Shaping a minibinder against KtzS

A leucine on a surface helix of KtzS, our actinomycete target, lies beneath two aromatic rings of the starting binder, a three-helix protein of 65 residues. Every structure here is predicted, and every verdict on binding comes from computed assessments of those structures, not from measurement.

Target sequence: MSESSGPAASPSGGATRDGFRAMMRGFPTGVAVVTVTDLAGAPRGMTCSSVCSVTLEPPTLLVCLRTGSPTLAAILARGEFVVNLLHEHARSTAELFASGDPDRFDQVAWWSDGESSGPHLRRDAHAIADCRVLMPLPVGDHMVVFGEIVRVSTRTERRPLLYGLRRYGKWAVA

Starting binder: NASEPQEELVSALREAFKRHKDAGGSEIEAFEEAIEIVRRSKISEDSKEAYILAFQDFIDYLKRQ

In silico complex, binder last:
């Protein structure tokens, strides 16, 4: 019997992937909902924790969104989006927008006007940024979307929702 | 500069989608035209790939609904 158990190619892709996943579980983040008004006028949004500040001049952030997302398509078609940084009491909103529930915008309060870059989750957010798409960049099964912040509002009395170790948490400020 | 070709693309996309909406056209047809607009645009080839991928994936999603 021939055993194909000679030096197997290292499963480094699998072991490295698992190690990276474990590493990132220990790197707590805030939680955001990225929103946009699609070209038919309907609100779209999804939960995102892959938000990063890039530079101040001009004020620039990025978000990482999975390809195949209707929210991503709307963002690119509109050329704009909103980042809603969720406060500590908005865990249910984070879970709702992660679930893909088609009725998610019927279950939260949101506002939009001619100046906004999409729906604002004013009740659930501690900070809201209206963004203009600068460029997208594909990386595997995700799209990095760079955005210039054109308007921002902050409720400094609201503390952030945190996510890490596969659970939601709250920030204790010294 | 990179921002001007990007702004021109976004403007062209918005105009095309408005024409489709006003004409009662399908969302799939609008995104099919959007892909052609991207192909003709002056943005980088990497950015074109990103737009086309996202728009095609969404067309495929709509066809499954």
């Amino acid at each position: 019997m021939s055993e194909s158990s000679g030096p197997a190619a290292s499963p480094s892709g699998g072991a490295t992937r698992d190690g990276f996943r474990a590493m990132m579980r220990g790197f707590p983040t805030g939680v955001a909902v990225v929103t946009v008004t699609d070209l038919a006028g309907a609100p779209r949004g999804m939960t995102c924790s892959s938000v990063c500040s890039v530079t101040l001049e001009p004020p620039t952030l990025l978000v990482c969104l999975r390809t195949g997302s209707p929210t991503l398509a709307a963002i690119l078609a509109r050329g704009e989006f909103v980042v809603n940084l969720l406060h500590e009491h908005a865990r249910s909103t984070a879970e709702l927008f992660a679930s893909g529930d088609p009725d998610r915008f019927d279950q939260v309060a949101w506002w939009s006007d001619g100046e906004s870059s999409g729906p604002h989750l004013r009740r659930d957010a501690h900070a809201i940024a209206d963004c203009r798409v600068l460029m997208p960049l594909p990386v595997g099964d995700h799209m990095v979307v760079f955005g210039e912040i054109v308007r921002v509002s902050t409720r400094t009395e609201r503390r952030p929702l945190l996510y890490g170790l596969r659970r939601y948490g709250k920030w204790a400020v010294a | 500069n990179a921002s001007e070709p990007q702004e021109e693309l976004v403007s062209a996309l918005r105009e095309a989608f408005k024409r489709h909406k006003d004409a009662g056209g399908s969302e799939i047809e609008a995104f099919e035209e959007a892909i052609e607009i991207v192909r003709r645009s002056k943005i980088s080839e990497d950015s074109k790939e990103a737009y086309i991928l996202a728009f095609q994936d969404f067309i495929d999603y709509l066809k499954r609904q």

Each step alters the parent, meaning the best design so far. Residues belong to the binder unless identified as the target's.

Problem: A54, on helix 3, rests against target L72. What does the substitution A54E do?

Solution: Predicted binding is weaker, and no reliable bound arrangement emerges. A charged carboxylate is probably a poor replacement for a methyl group beside leucine.

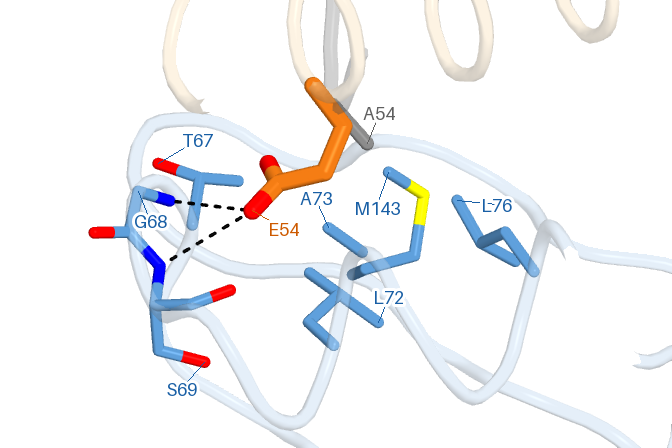
A54E near target L72, A73 and L76, with the old side chain gray, the new one orange and target residues blue. These views use one predicted model apiece and draw its polar contacts as dashes; only those that persist from model to model count as bonds in the text.

Problem: A50, also on helix 3, meets target strand residues P136, P138 and M143. How does A50L fare?

Solution: It underperforms in silico, leaving the binder's placement uncertain. Leucine suits these nonpolar neighbors chemically, so its size is the likely difficulty.

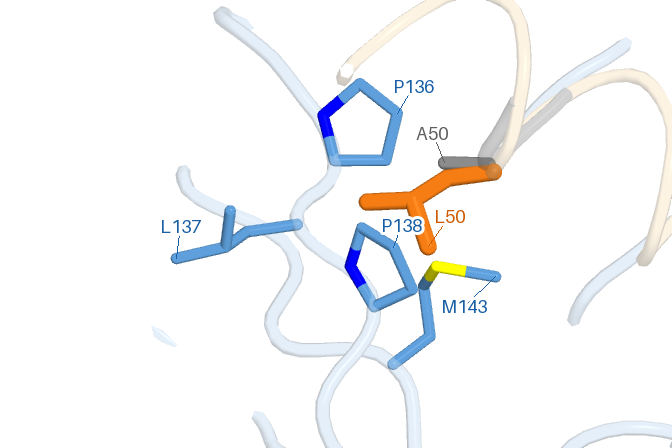
A50L laid onto the parent's pose, beside target P136, P138 and M143.

Problem: What if A50K puts lysine against those same target prolines and methionine?

Solution: This is expected to hurt, and no convincing complex forms in the model. Lysine may both crowd the spot and bury a charge.

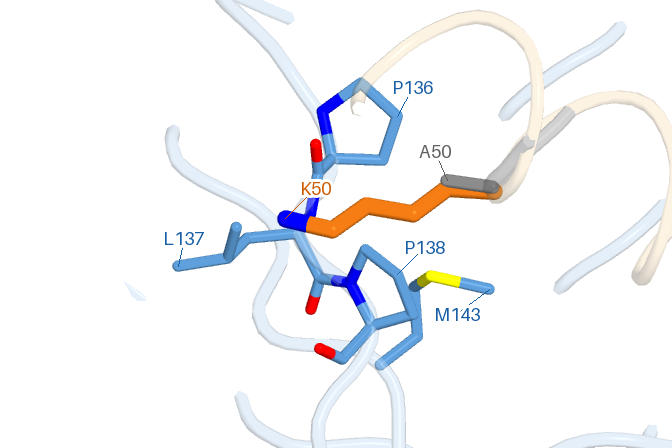
A50K laid onto the parent's pose, facing target P136, P138 and M143.

Problem: F31, on helix 2, only grazes target A73 and A77. What follows from F31Q?

Solution: Predicted binding is far weaker, with no dependable docking. Such light contacts hardly explain the loss; perhaps the ring also braces the binder's own helices.

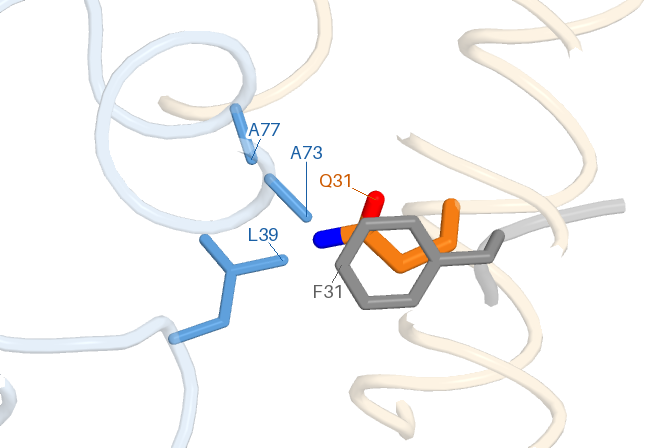
F31Q with target L39, A73 and A77.

Problem: F55, on helix 3, lies against target helix residues L76 and A77. What happens with F55V?

Solution: The substitution is predicted to diminish binding sharply. The binder has no settled position, plausibly because valine is too short to cover this patch.

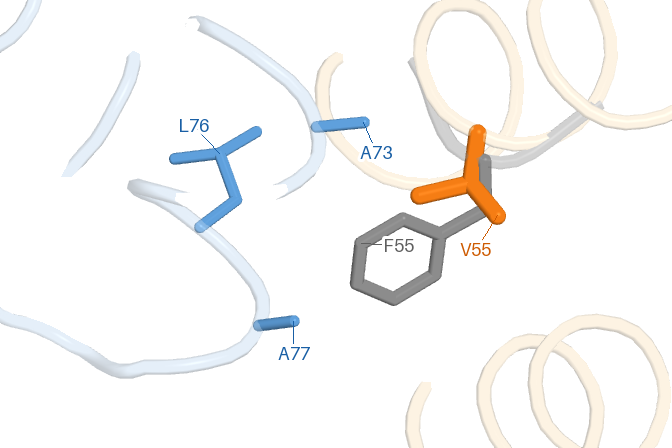
F55V overlaid on the parent's pose, near target A73, L76 and A77.

Problem: F17 touches target L39, D46 skims target P138, Y51 meets target L76 and P136, and Y61 leans on target P70. What do we expect from F17S/D46S/Y51F/Y61W?

Solution: The set underperforms in silico and yields no trustworthy complex. Losing the ring at 17 could cost nonpolar contact, but no substitution is tested alone.

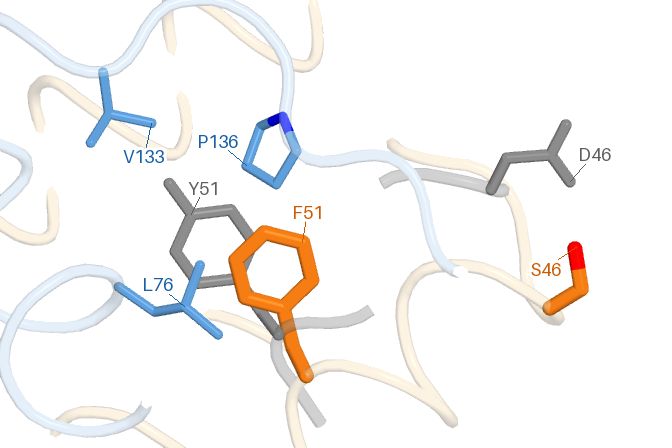
Y51F and D46S with target L76, V133 and P136.

Problem: Return to F55, over target L76 and A77. How does F55L compare with the parent?

Solution: Predicted binding is much weaker, and the docking is unresolved. Both leucine and valine are hydrophobic, so the position seems to need phenylalanine's reach or flat face as well.

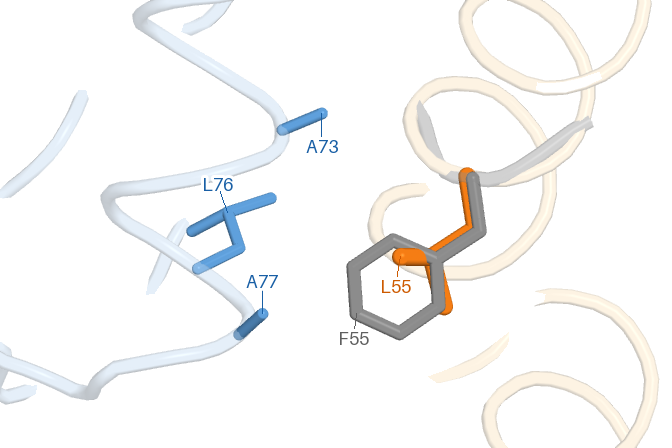
F55L overlaid on the parent's pose, near target A73, L76 and A77.

Problem: F31N puts a short amide where the ring brushes target A73 and A77. What results?

Solution: It is expected to hurt badly, with no clear binding mode. Two amides now give the same answer, suggesting a need for hydrophobic bulk.

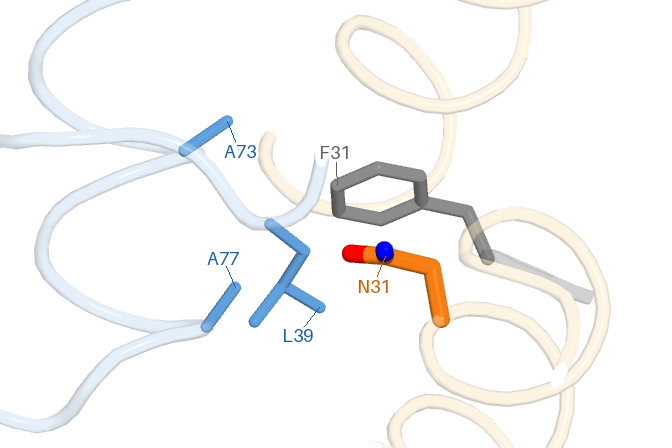
F31N with target L39, A73 and A77.

Problem: Where A50 meets target P136, P138 and M143, what does the branched side chain of A50I do?

Solution: It is predicted to diminish binding, and the binder cannot be placed reliably. Three larger residues have fallen short here, which points to limited room.

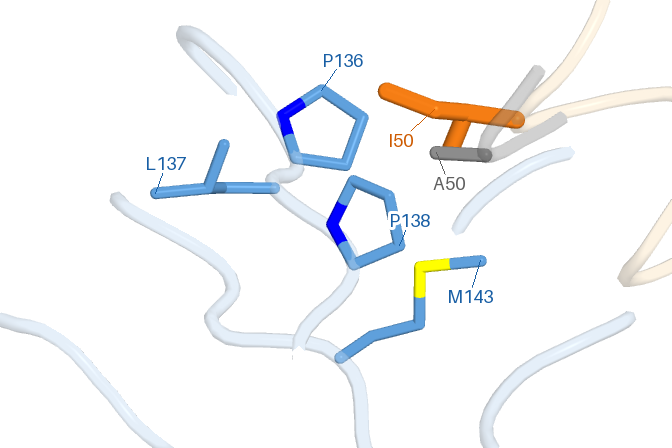
A50I beside target P136, P138 and M143.

Problem: V10 contacts target G79, F31 grazes target A73 and A77, A54 meets target L72, and F58 covers target P70 and A73. What about V10T/F31Q/A54E/F58Y?

Solution: This step underperforms severely in silico, without a credible pose. F31Q and A54E are each unfavorable alone and could account for it, so we learn little about the other two.

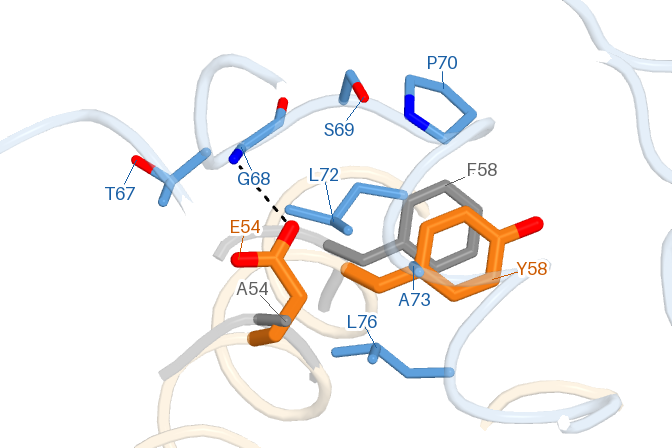
A54E and F58Y with target P70, L72 and A73.

Problem: E7, on helix 1, forms a salt bridge with target R132. What is the effect of E7S?

Solution: Predicted binding is essentially unchanged, and the starting design remains the parent. Serine makes no lasting target contact, so the bridge apparently adds little, as is common when water competes for the charges.

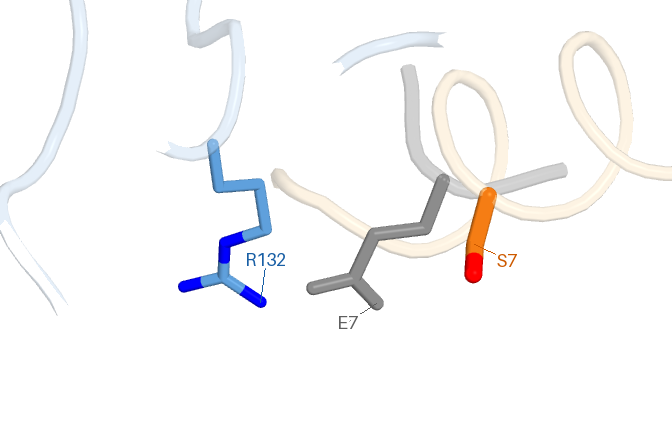
E7S and target R132.

Problem: K21, on helix 1, skims target L39 and A40. On helix 3, F55 covers target L76 and A77, D57 rests on target G68, and F58 meets target P70 and A73. What happens with K21R/F55L/D57Q/F58Y?

Solution: Together they are expected to hurt greatly, and the bound position is left in doubt. F55L causes a large loss alone and may be explanation enough; the effects of the other three cannot be separated.

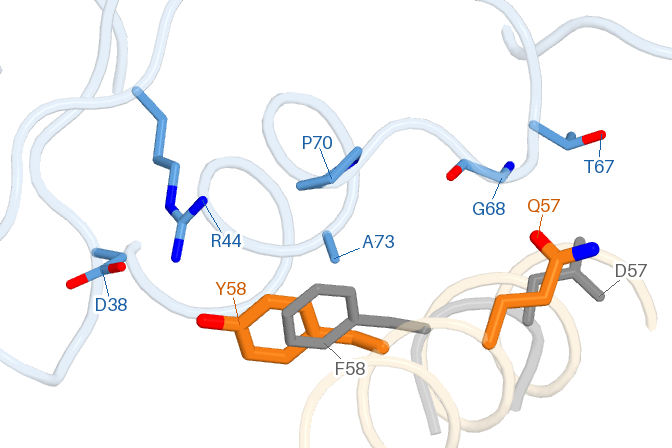
F58Y and D57Q with target G68, P70 and A73.

Problem: Q6, on helix 1, lies against target strand residue L134. How does Q6R fare?

Solution: It is predicted to boost binding and is carried forward. R6 keeps the packing and adds a hydrogen bond to the backbone of target L134, probably thanks to arginine's longer reach.

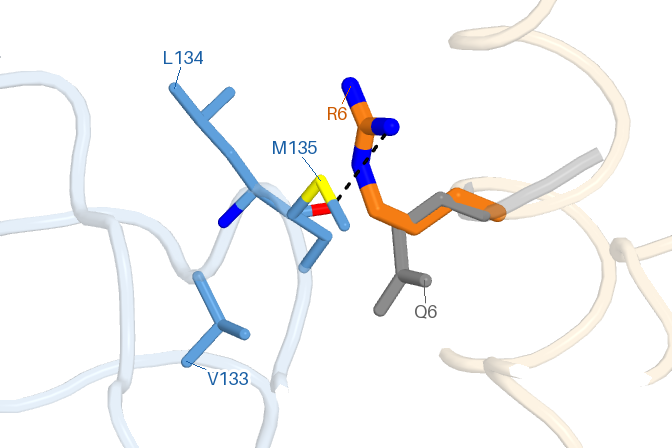
Q6R with target V133, L134 and M135.

Problem: L13, on helix 1, presses on target A77. What does L13Y do to the new parent?

Solution: Predicted binding is far weaker. The binder shifts, and Y13 only skims target L76 and P136. R6 trades target L134, hydrogen bond included, for target M135, while V10 reaches target P136. R14 loses its hydrogen bond to the backbone of target R78, and K21 approaches that arginine's like charge. Tyrosine seems too bulky for the original fit.

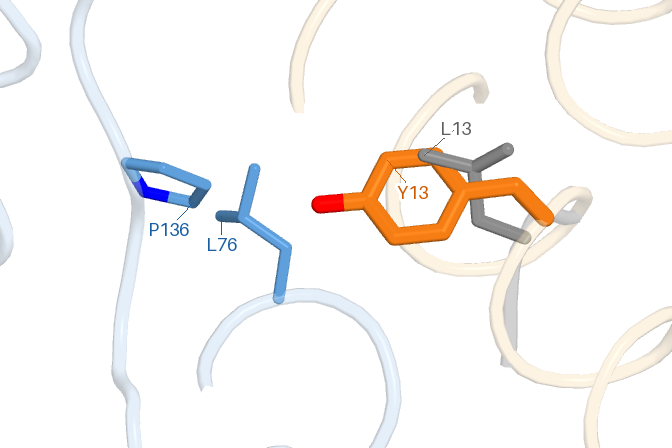
L13Y with target L76 and P136, the parent laid onto the new pose.

Problem: Take the same contact between L13 and target A77. What about L13I?

Solution: This is expected to help greatly, and I13 joins R6 in the parent. It still rests on target A77, while R14 gains packing against target R78. These modest differences do not fully explain the gain; isoleucine may seat the helix better by changing shape without adding volume.

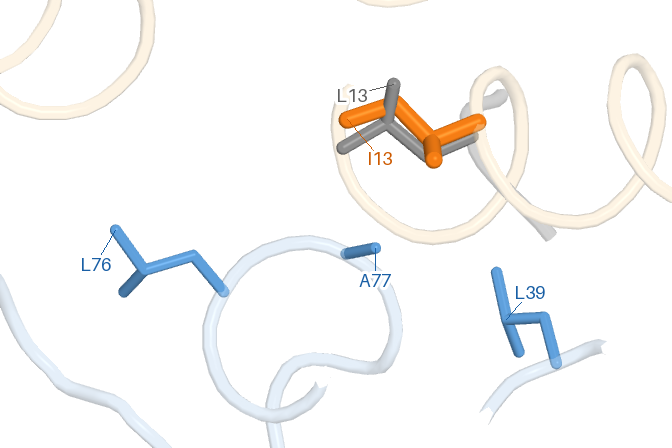
L13I with target L39, L76 and A77.

Problem: Now F17 contacts target L39 and A77, A54 meets target L72, F55 covers target L76 and A77, and D57 brushes target T67 and G68. What comes of F17Y/A54D/F55L/D57A?

Solution: The combination is predicted to diminish binding greatly, and no firm pose appears. F55L is damaging alone and A54D echoes A54E, making them the likely causes.

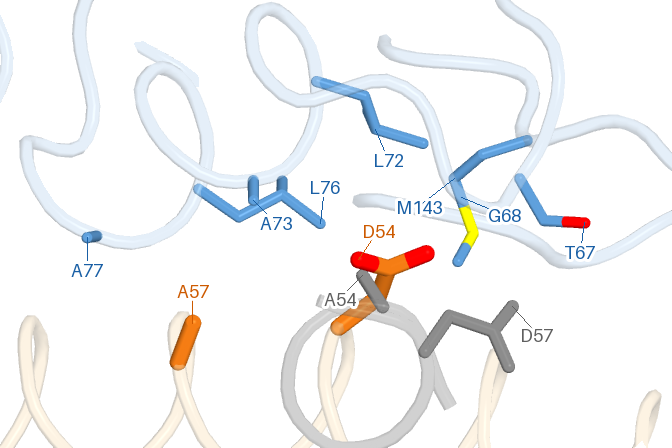
A54D and D57A with target T67, G68 and L72.

Problem: V10 touches target G79. R14 lies against target L39 and R78, bonds to the latter's backbone near its positive charge, and forms a salt bridge with target E80. F31 sits on target A73 and A77, and F58 on target P70 and A73. What does V10N/R14K/F31W/F58M do?

Solution: It outperforms the parent in silico, and all four substitutions are kept. N10 meets target R78, K14 merely brushes target L39, and W31 and M58 retain their predecessors' partners. D57 gains a hydrogen bond to the backbone of target G68. Like charges also separate: R6 from target R132, and E27 from target D38. Less repulsion with preserved nonpolar cover may explain the gain, though no single substitution can claim it.

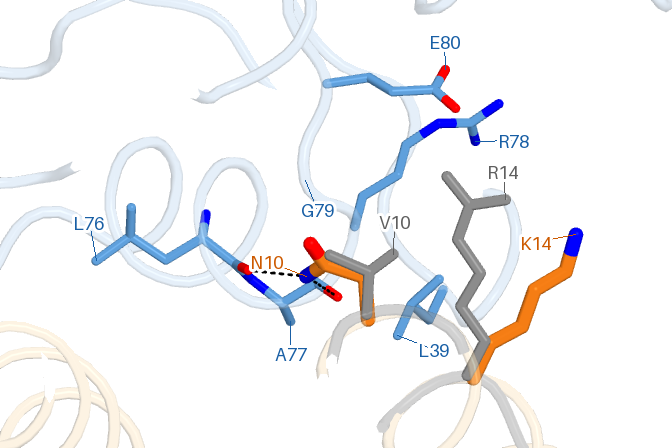
R14K and V10N with target L39, R78, G79 and E80.

Problem: Along helix 3, Y51 meets target L76 and P136, D57 bonds to target G68, M58 covers target P70 and A73, and Y61 touches target P70. How does Y51H/D57E/M58V/Y61T fare?

Solution: Predicted binding is weaker, so the parent stays. H51 keeps its partners, but E57 touches target G68 without the hydrogen bond, V58 only grazes target A73, and T61 has no stable contact. New packing of L53 on target T67 and F55 on target A73 apparently cannot offset losing that bond and uncovering target P70.

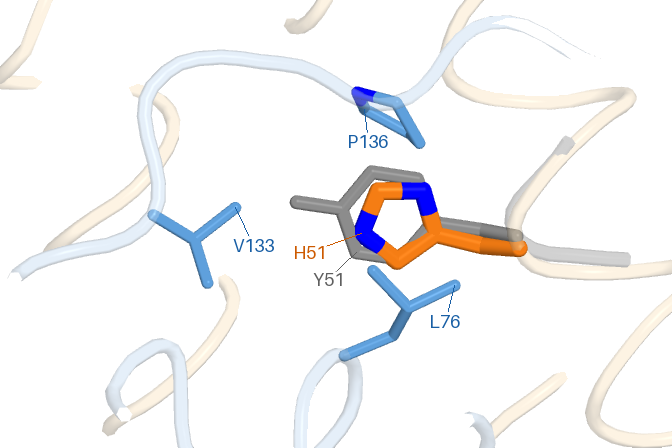
Y51H with target L76, V133 and P136.

The best design overall carries Q6R/V10N/L13I/R14K/F31W/F58M. Its predicted binding is far stronger than the starting binder's, and its interface is modelled with confidence.

Final binder: NASEPREELNSAIKEAFKRHKDAGGSEIEAWEEAIEIVRRSKISEDSKEAYILAFQDMIDYLKRQ

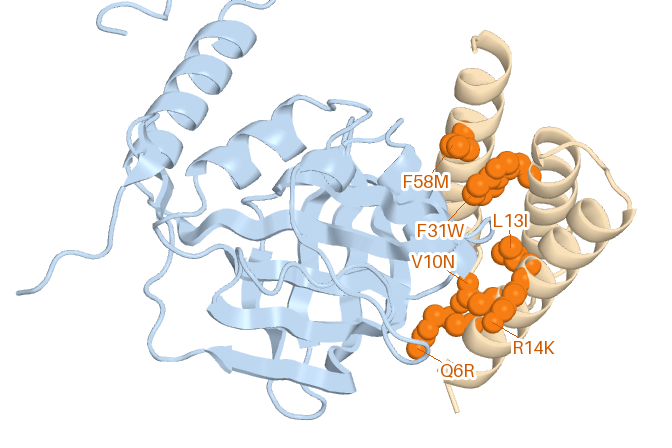
The final complex, with the target pale blue, the binder pale orange and side chains that differ from the start as orange spheres.

What, then, does KtzS want? The predictions favor close nonpolar cover of the target helix from P70 to A77: phenylalanine at binder position 55, a large aromatic at 31 and isoleucine at 13. Sizable side chains at 58 and 61 and rings at 17 and 51 complete that surface, though they are tested only in combinations. Alanine is preferred at 50, against the target strand, and at 54, against target L72.

At the edges, the predictions favor hydrogen bonds to the target backbone, from R6 and possibly D57, while the salt bridge from E7 appears dispensable. They argue against larger residues at 50, acids at 54, amides at 31, smaller aliphatic residues at 55 and tyrosine at 13.